# Fitting an antibody to an acidic face of an Arc family protein

A surface crowded with carboxylates is awkward to bind: each one that is buried gives up water and needs a charge or hydrogen-bond donor in return. This site, on an Arc family DNA-binding protein from Vibrionaceae, mixes many such groups with a few nonpolar side chains.

Target sequence: MSRDIAPFGLRMQSELKEKLEAIAKENKRSLNAEITSRLESTVSQVDELFISAEEAKLLAIESQGRIKERILKKTFRDILMGIEKGLDRVFVDLDDFNLDEMDDPTIDELLAPTEEKLKELGYDFEPNDVSFCIKLIR

Starting antibody Fv: VH: EVQLVQSGAEVKKPGESLKISCKGSGYFSRLTQFGWVRQMPGKGLEWMGIIRPSNGVIRYSPSFQGQVTISADKSITTAYLQWSSLKASDTAMYYCARFFLVAGLQYWGQGTLVTVSS VL: DIVMTQTPLSSPVTLGQPASISCRSSQSLLASSGRTRLSWLQQRPGQPPRLLIYDVSYRLSGVPDRFSGSGAGTDFTLKISRVEAEDVGVYYCMQNVQVPYTFGGGTKVEIK

Predicted complex (target, then binder):
Amino acid sequence: MSRDIAPFGLRMQSELKEKLEAIAKENKRSLNAEITSRLESTVSQVDELFISAEEAKLLAIESQGRIKERILKKTFRDILMGIEKGLDRVFVDLDDFNLDEMDDPTIDELLAPTEEKLKELGYDFEPNDVSFCIKLIR
Amino acid sequence: EVQLVQSGAEVKKPGESLKISCKGSGYFSRLTQFGWVRQMPGKGLEWMGIIRPSNGVIRYSPSFQGQVTISADKSITTAYLQWSSLKASDTAMYYCARFFLVAGLQYWGQGTLVTVSS
Amino acid sequence: DIVMTQTPLSSPVTLGQPASISCRSSQSLLASSGRTRLSWLQQRPGQPPRLLIYDVSYRLSGVPDRFSGSGAGTDFTLKISRVEAEDVGVYYCMQNVQVPYTFGGGTKVEIK
């Protein structure tokens, strides 16, 4: 069944591979099954029906970290696409993140890594309402 | 380019109602917030409040709570400031601005002068 | 409410000389994101305010490099390294760390 899926190549450090192989052996399953299970658990947060308030807090913090990373990746993907199109500026649209459903401190925290990276890399950008206008040429 | 264009100057008498507008053009997002700032003649700047048109959430300065109504029409990207009964002390310049979490007040309208006298 | 106190109230300066404006807040402007939400605005005579600097020291695009901001916590400074005639106006600090957002009382920069 899963063996009918085309393989995907993944490079990893030998130390990490060895750790995962040892864990997979302890769990009596293949390396592929161990890796897949761990990846599925990181992307499927809805399978746990009953959680404590403390657990919910930890999961919420973890989810915010993933949103931070997704915003950062989208921003730089849009920059690269704007460069390919020859645009002199790029407007990064963040509507899909539904940030307007969050309070201002949370929005600020979610955007901070992206703004910090833009500044670090020397981009000239207009700070905007959680969407970025990034100047490439002018 | 983001631009904010406010409605024209108003001359009113005490007790009259008034609604002034601020129309935005250029790039806007669902997180866009419009704010209102008062500047009394010869005085500094006073933050009155903000609205996010996408969800209608309004936050007033305590000094202006109950004295003005802030509203918006997201379909035309326009914010409003409204008085039900003007006072002479409402005579001032009123600016709209885009409130931005990162940069505060980056884009400003040209101002609307409101004069209230009998 | 966070009270913002600016000094001096008036800063007469000879053309080409530096100007320095102080802003003190009644409490820290450090946000949970680790950024300090302090901005500097310029209002030229007869014009709306204009943002110069955000997050203490970050100059907005198009603002001359003779403007610089510094500070941390509750004490902040705007410096103009060489004042030009176009720099005449009133300068405000502003915090946007918590509602209500508040401004300093303003500092008038003028040529003597």

Numbering is sequential along each chain. Antibody residues are marked heavy or light, and unmarked residues belong to the target. The site spans helices bearing D95, D100, D104, D108 and E115, and a strand and loop bearing P127 and D129.

All structures are predicted, and every effect comes from comparing computed interfaces rather than from measurement. Each round applies its swaps to the reference, the best design so far.

## Round 1: heavy S29N, R30K and V102I

Heavy S29 hydrogen-bonds to the D129 backbone, heavy R30 pairs with D100 and bonds to D95 and N98, and heavy V102 rests against E115 and P127. The swaps bring no clear predicted change and are dropped. Heavy N29 bonds to S131, heavy K30 lacks the salt bridge, and heavy I102 also reaches F132, so added packing may offset lost polar contacts.

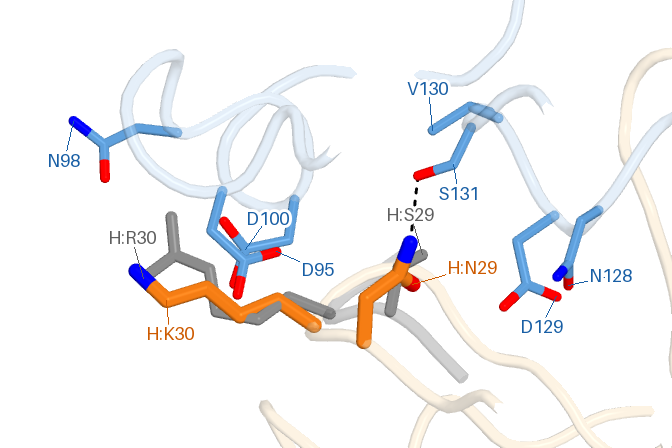
Heavy R30K and S29N near D95, D100 and D129, with old side chains gray, new ones orange and target residues blue. Here and below, any dashes link polar atoms that lie close in one sampled model; a bond that most other predictions lack is treated as absent in the text.

## Round 2: light Y101L

Light Y101, in CDR-L3, only grazes D104. Leucine leaves the prediction about level, and the reference stands. It finds no lasting contact, which suggests that the ring contributes little.

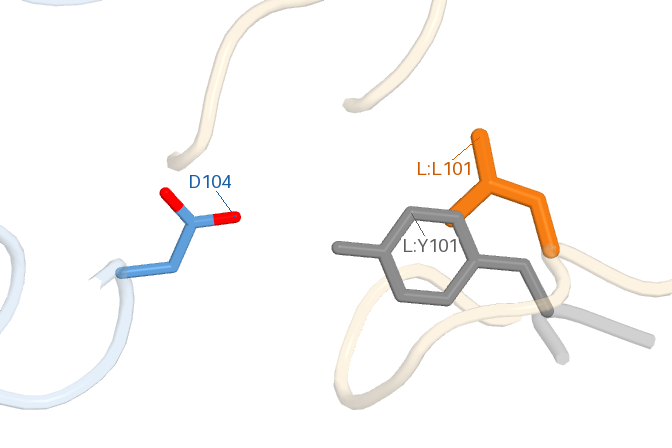
Light Y101L beside D104.

## Round 3: light A31K

Light A31, in CDR-L1, brushes D108. Lysine gives a predicted loss and is discarded. A positive charge looks suited to this neighbor, but the variant cannot be placed reliably, leaving the loss unexplained.

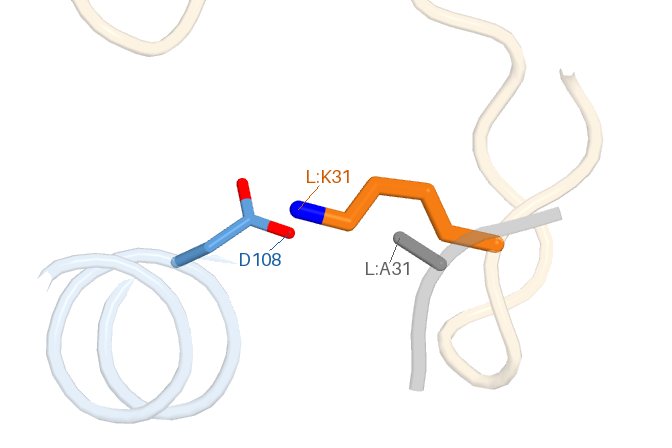
Light A31K beside D108.

## Round 4: heavy S54G and F100V, light Y58D and Y101D

Heavy S54 bonds to D100, and heavy F100 covers N128 and D129. Light Y58 leans on K119, while light Y101 skims D104. Neither gain nor loss is predicted, so the reference stays. The pose is uncertain, making this weak evidence that these side chains are dispensable.

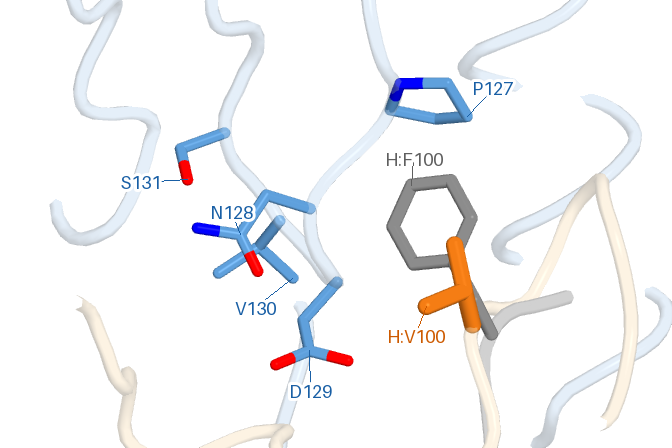
Heavy F100V near P127, N128 and D129.

## Round 5: light R37H

Light R37, in CDR-L1, forms a salt bridge with D108. Histidine yields a predicted gain and enters the reference.

The ring both hydrogen-bonds to D108 and lies against it, while nearby light R35 adds a salt bridge to E116. Since light R35 already pairs with D108, a compact polar partner may fit here better than a second long cation.

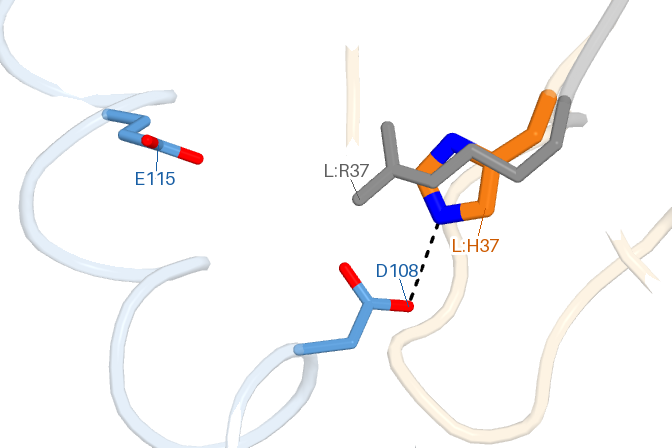
Light R37H with D108 and E115.

## Round 6: heavy S29V and L31H, light D55E and Y58D

Heavy S29 now touches V130, and heavy L31 nestles among L99, D100, I107, D129 and V130. Light D55 pairs with K119, which light Y58 flanks. The result is a predicted loss, and nothing is kept. No dependable pose emerges, though putting polar histidine into a partly nonpolar patch is one plausible cost.

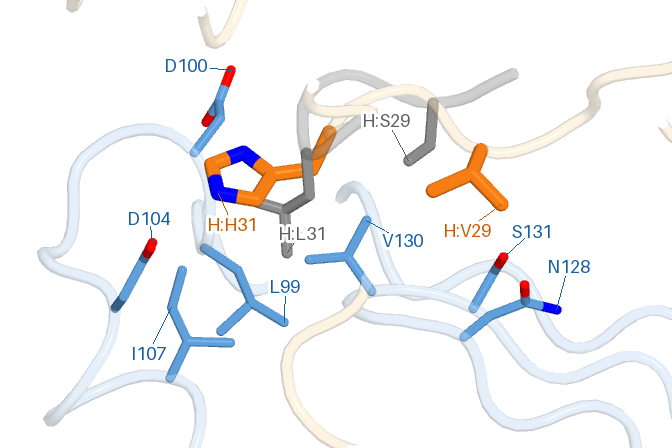
Heavy L31H and S29V near L99, I107 and V130.

## Round 7: heavy S29Y, Q33K, L101Y and A103W

In CDR-H1, heavy S29 touches V130 and heavy Q33 hardly reaches D104 and D129. In CDR-H3, heavy L101 meets D104 and I107, and heavy A103 meets P127. Together the swaps make a predicted gain, and all carry forward.

Heavy K33 forms a salt bridge with D104. Heavy Y101 extends the packing to L111 and P127 and hydrogen-bonds to E115. Heavy W103 stays on P127, while heavy Y29 only brushes D129. The new charge pair and a polar-tipped ring spanning mixed surface are likely contributors, though neither is isolated.

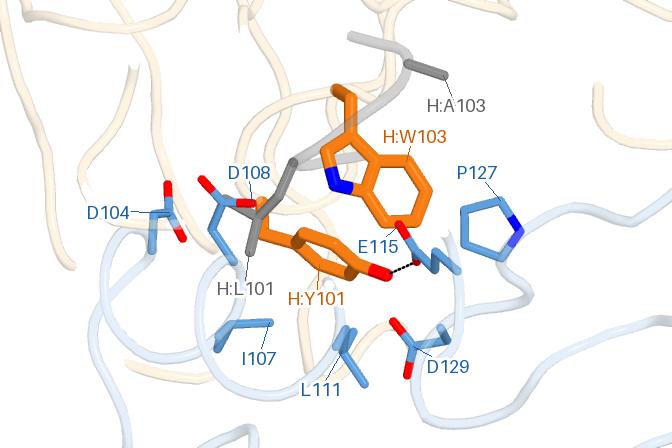
Heavy L101Y and A103W near I107, L111, E115 and P127.

## Round 8: heavy Y29S, R30K and Y101L, light H37R

Heavy Y29 skims D129, heavy R30 pairs with D95 and D100, heavy Y101 spans the helix and P127, and light H37 holds D108. A predicted loss follows, leaving the reference intact. The antibody shifts: heavy L101 touches only L99 and I107, and heavy L31 leaves D129 and V130. Salt bridges from light R37 to D108 and E115 apparently cannot compensate.

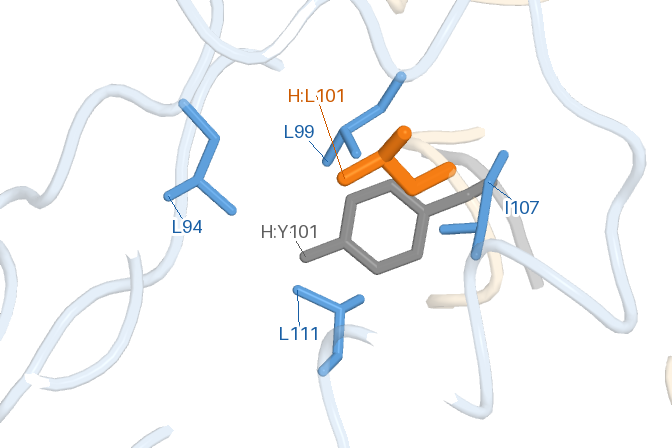
Heavy Y101L near L99, I107 and L111, with the old binder laid onto the new pose.

## Round 9: heavy V102L

Heavy V102 sits against D108. With leucine the prediction is essentially unchanged, so valine remains. The longer side chain also reaches D104, but extra nonpolar contact with an acidic residue may be worth little.

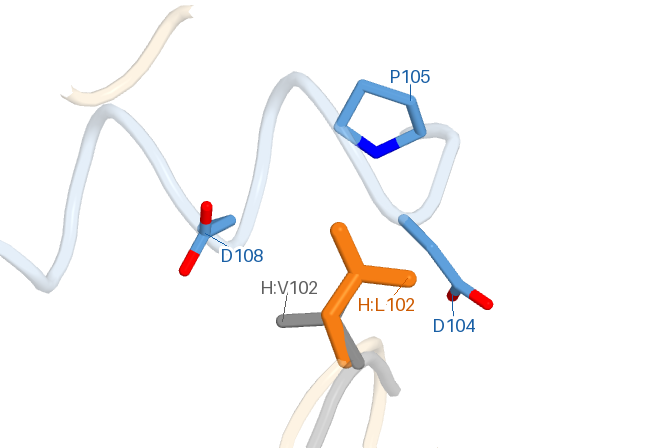
Heavy V102L with D104, P105 and D108.

## Round 10: heavy Y29D, R30A, Y101L and W103G

Heavy Y29 lies at the edge of D129, heavy R30 bridges D95 and D100, heavy Y101 bonds to E115, and heavy W103 covers P127. This set registers a predicted loss and is dropped. Heavy A30 and G103 make no stable contacts, heavy L101 misses E115, and heavy D29 brings negative charge close to D129. Any of these could contribute.

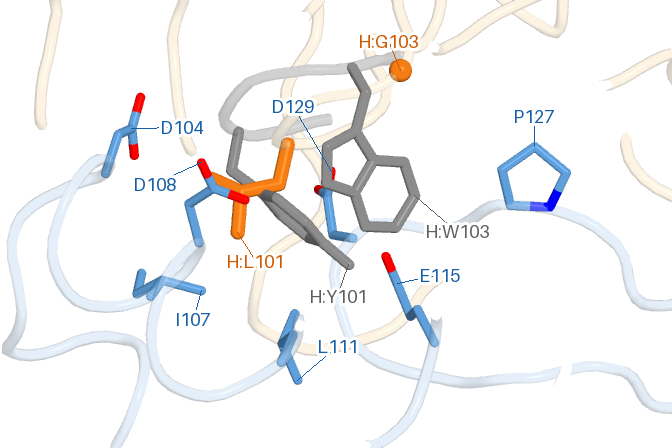
Heavy Y101L and W103G near I107, E115 and P127.

## Round 11: heavy F28Y

Heavy F28, in CDR-H1, makes glancing contact with D129. The swap is neutral in the prediction and is not retained. Tyrosine settles more closely against D129 but shows no new hydrogen bond, perhaps explaining the flat result.

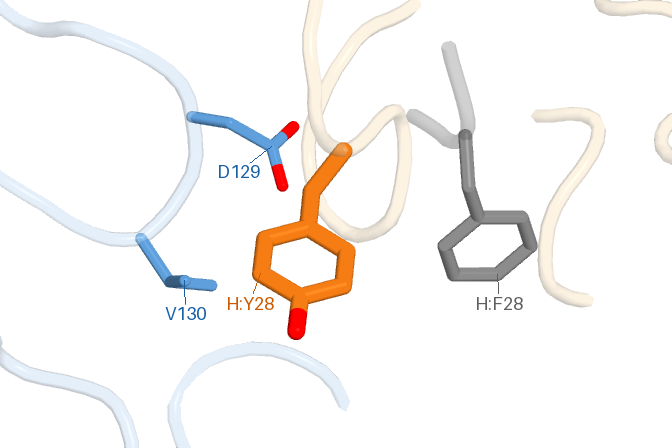
Heavy F28Y beside D129 and V130.

## Round 12: heavy Y27T and W103Y, light D55Y

Heavy Y27 grazes N128, heavy W103 rests on P127, and light D55 pairs with K119 close to E116. The predicted loss is large, and the reference holds. Heavy Y103 still meets P127, but heavy T27 has no stable partner, light Y55 forfeits the salt bridge, and packing around D108 thins. Replacing a paired charge with a bulky ring may be part of the cost.

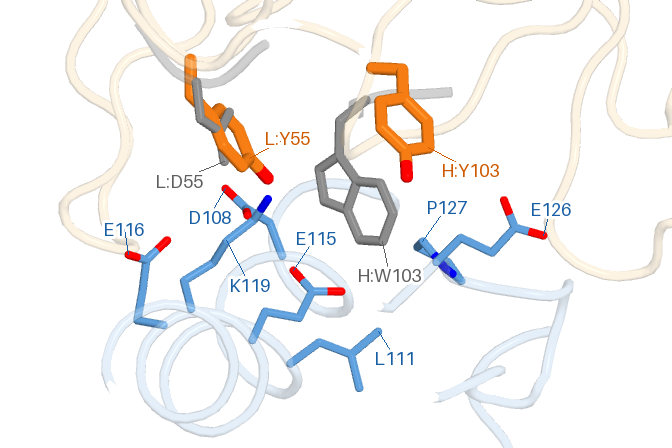
Heavy W103Y and light D55Y near E115, K119 and P127.

## Round 13: heavy Y29R, Y101E and V102K, light R35V

Heavy Y29 brushes D129, heavy Y101 bonds to E115, and heavy V102 touches D108. Light R35 forms salt bridges with D108, E115 and E116. A large predicted loss rules the set out. The new contacts cannot be placed with confidence, but removing that arginine while adding glutamate beside an acidic helix probably spoils the charge match.

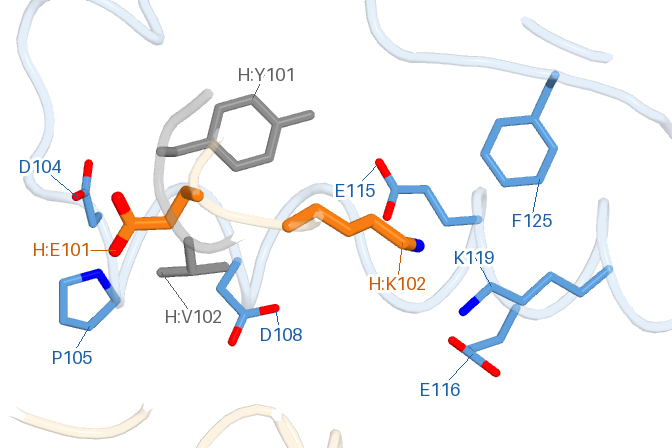
Heavy Y101E and V102K near D104, D108 and E115, with the variant laid onto the earlier design's pose.

## Round 14: heavy Y29N, Y101L and W103A, light H37R

Heavy Y29 skims D129, heavy Y101 and W103 share P127, and light H37 bonds to D108. The variant suffers a large predicted loss and is set aside. Heavy N29 touches V130, heavy A103 keeps P127, and light R37 pairs with D108. However, heavy L101 gives up L111, E115 and P127, and CDR-H1 loses backbone bonds to D129. Smaller CDR-H3 side chains may seat the neighboring loop less well.

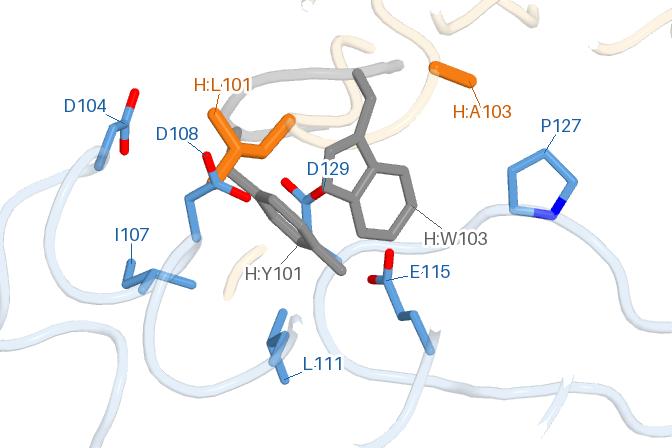
Heavy Y101L and W103A near L111, E115 and P127.

## Round 15: heavy R30K, F99Q and V102L

Heavy R30 pairs with D95 and D100, heavy F99 has no consistent target contact, and heavy V102 meets D108. The combination produces a predicted gain and becomes the reference.

Heavy K30 keeps the D95 salt bridge, heavy L102 adds D104, and light S32 settles against E109. Heavy Q99 still has no steady partner. Heavy V102L alone is neutral in round 9, which points to the other swaps or their combination, but the contacts offer no clear explanation.

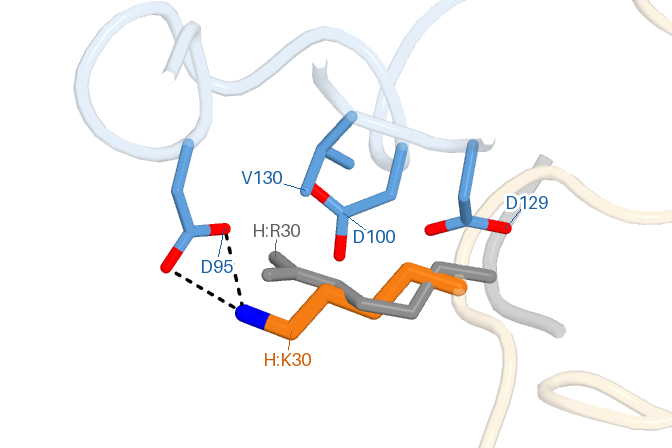
Heavy R30K with D95, D100, D129 and V130.

## Round 16: heavy K30A, L102V and W103G

Heavy K30 pairs with D95, heavy L102 touches D104 and D108, and heavy W103 now covers E115, F125 and P127. Shortening them causes a large predicted loss, so the reference is retained. Heavy V102 keeps both neighbors, but heavy A30 loses the salt bridge and heavy G103 loses contact. Heavy Y101 also slips off D104 and P127, suggesting that the tryptophan helps to brace it.

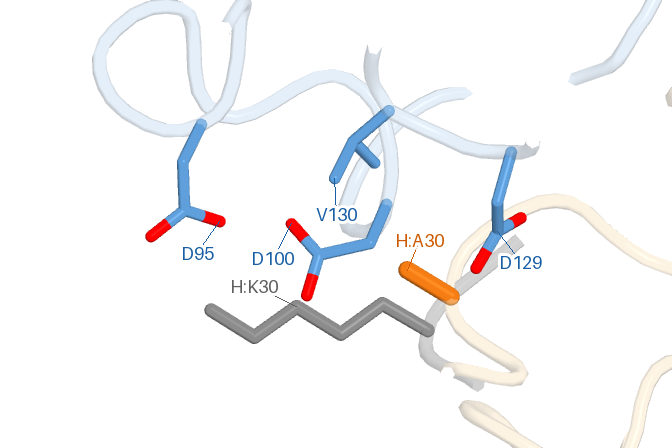
Heavy K30A near D95, D100 and D129.

## Round 17: heavy R52Y, light Y54W and Y101K

Heavy R52, in CDR-H2, bonds to the D100 backbone. Light Y54, in the framework, leans on K119, and light Y101 grazes D104. The outcome is a large predicted loss, and the swaps are discarded. Light K101 pairs with D104 and light W54 reaches F125, E126 and P127, but heavy Y52 scarcely meets the target. The pose moves and heavy K30 loses D100, D129 and V130, which probably outweighs the new contacts.

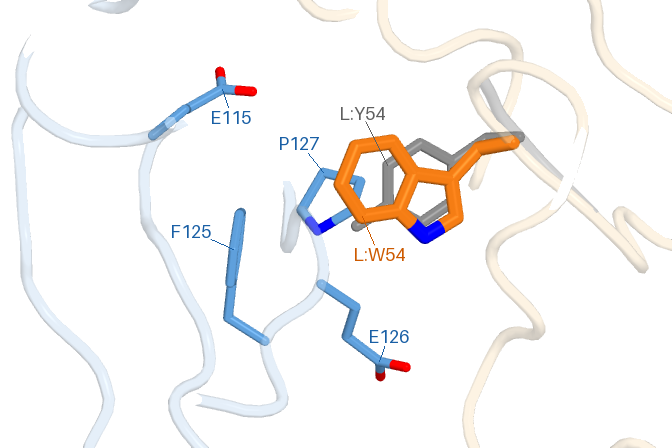
Light Y54W near F125, E126 and P127, with the old binder laid onto the new pose.

## The resulting design

The round 15 design is the best overall, with a confidently modelled interface and a large predicted gain over the start. It carries light R37H and heavy S29Y, R30K, Q33K, F99Q, L101Y, V102L and A103W.

Final sequence: VH: EVQLVQSGAEVKKPGESLKISCKGSGYFYKLTKFGWVRQMPGKGLEWMGIIRPSNGVIRYSPSFQGQVTISADKSITTAYLQWSSLKASDTAMYYCARQFYLWGLQYWGQGTLVTVSS VL: DIVMTQTPLSSPVTLGQPASISCRSSQSLLASSGRTHLSWLQQRPGQPPRLLIYDVSYRLSGVPDRFSGSGAGTDFTLKISRVEAEDVGVYYCMQNVQVPYTFGGGTKVEIK

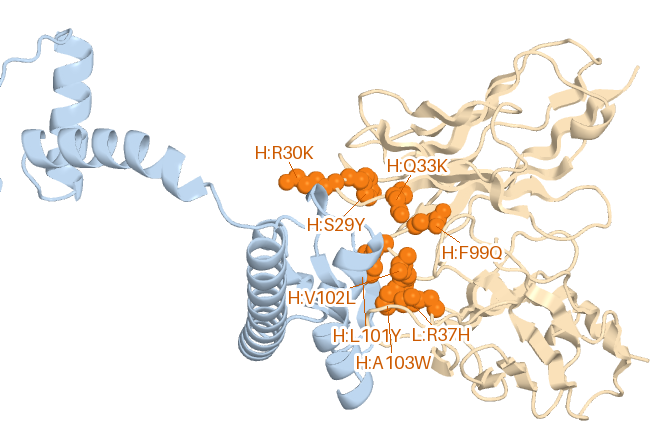
The final complex, with the target pale blue, the binder pale orange and side chains that differ from the start as orange spheres.

## What this target wants

The predictions favor large aromatics in CDR-H3: tyrosine at heavy 101 to cover I107, L111 and P127 while bonding to E115, and tryptophan at heavy 103 over F125 and P127. In CDR-H1, they favor leucine at heavy 31 against L99 and V130, with the loop's backbone bonded to D129.

Around this packing, they favor charges with specific partners: a cation at heavy 30 for D95, lysine at heavy 33 for D104, arginine at light 35 for D108, E115 and E116, and aspartate at light 55 for K119. These preferences are inferred from grouped swaps, whereas the preference for histidine over arginine at light 37 is shown in isolation.

Designs fare worse in prediction when they shrink the aromatics at heavy 101 and 103, strip out paired charges or shift the pose. Positive charge alone is no recipe, as lysine at light 31 shows: even on this acidic surface, a cation seems to help only where it fits.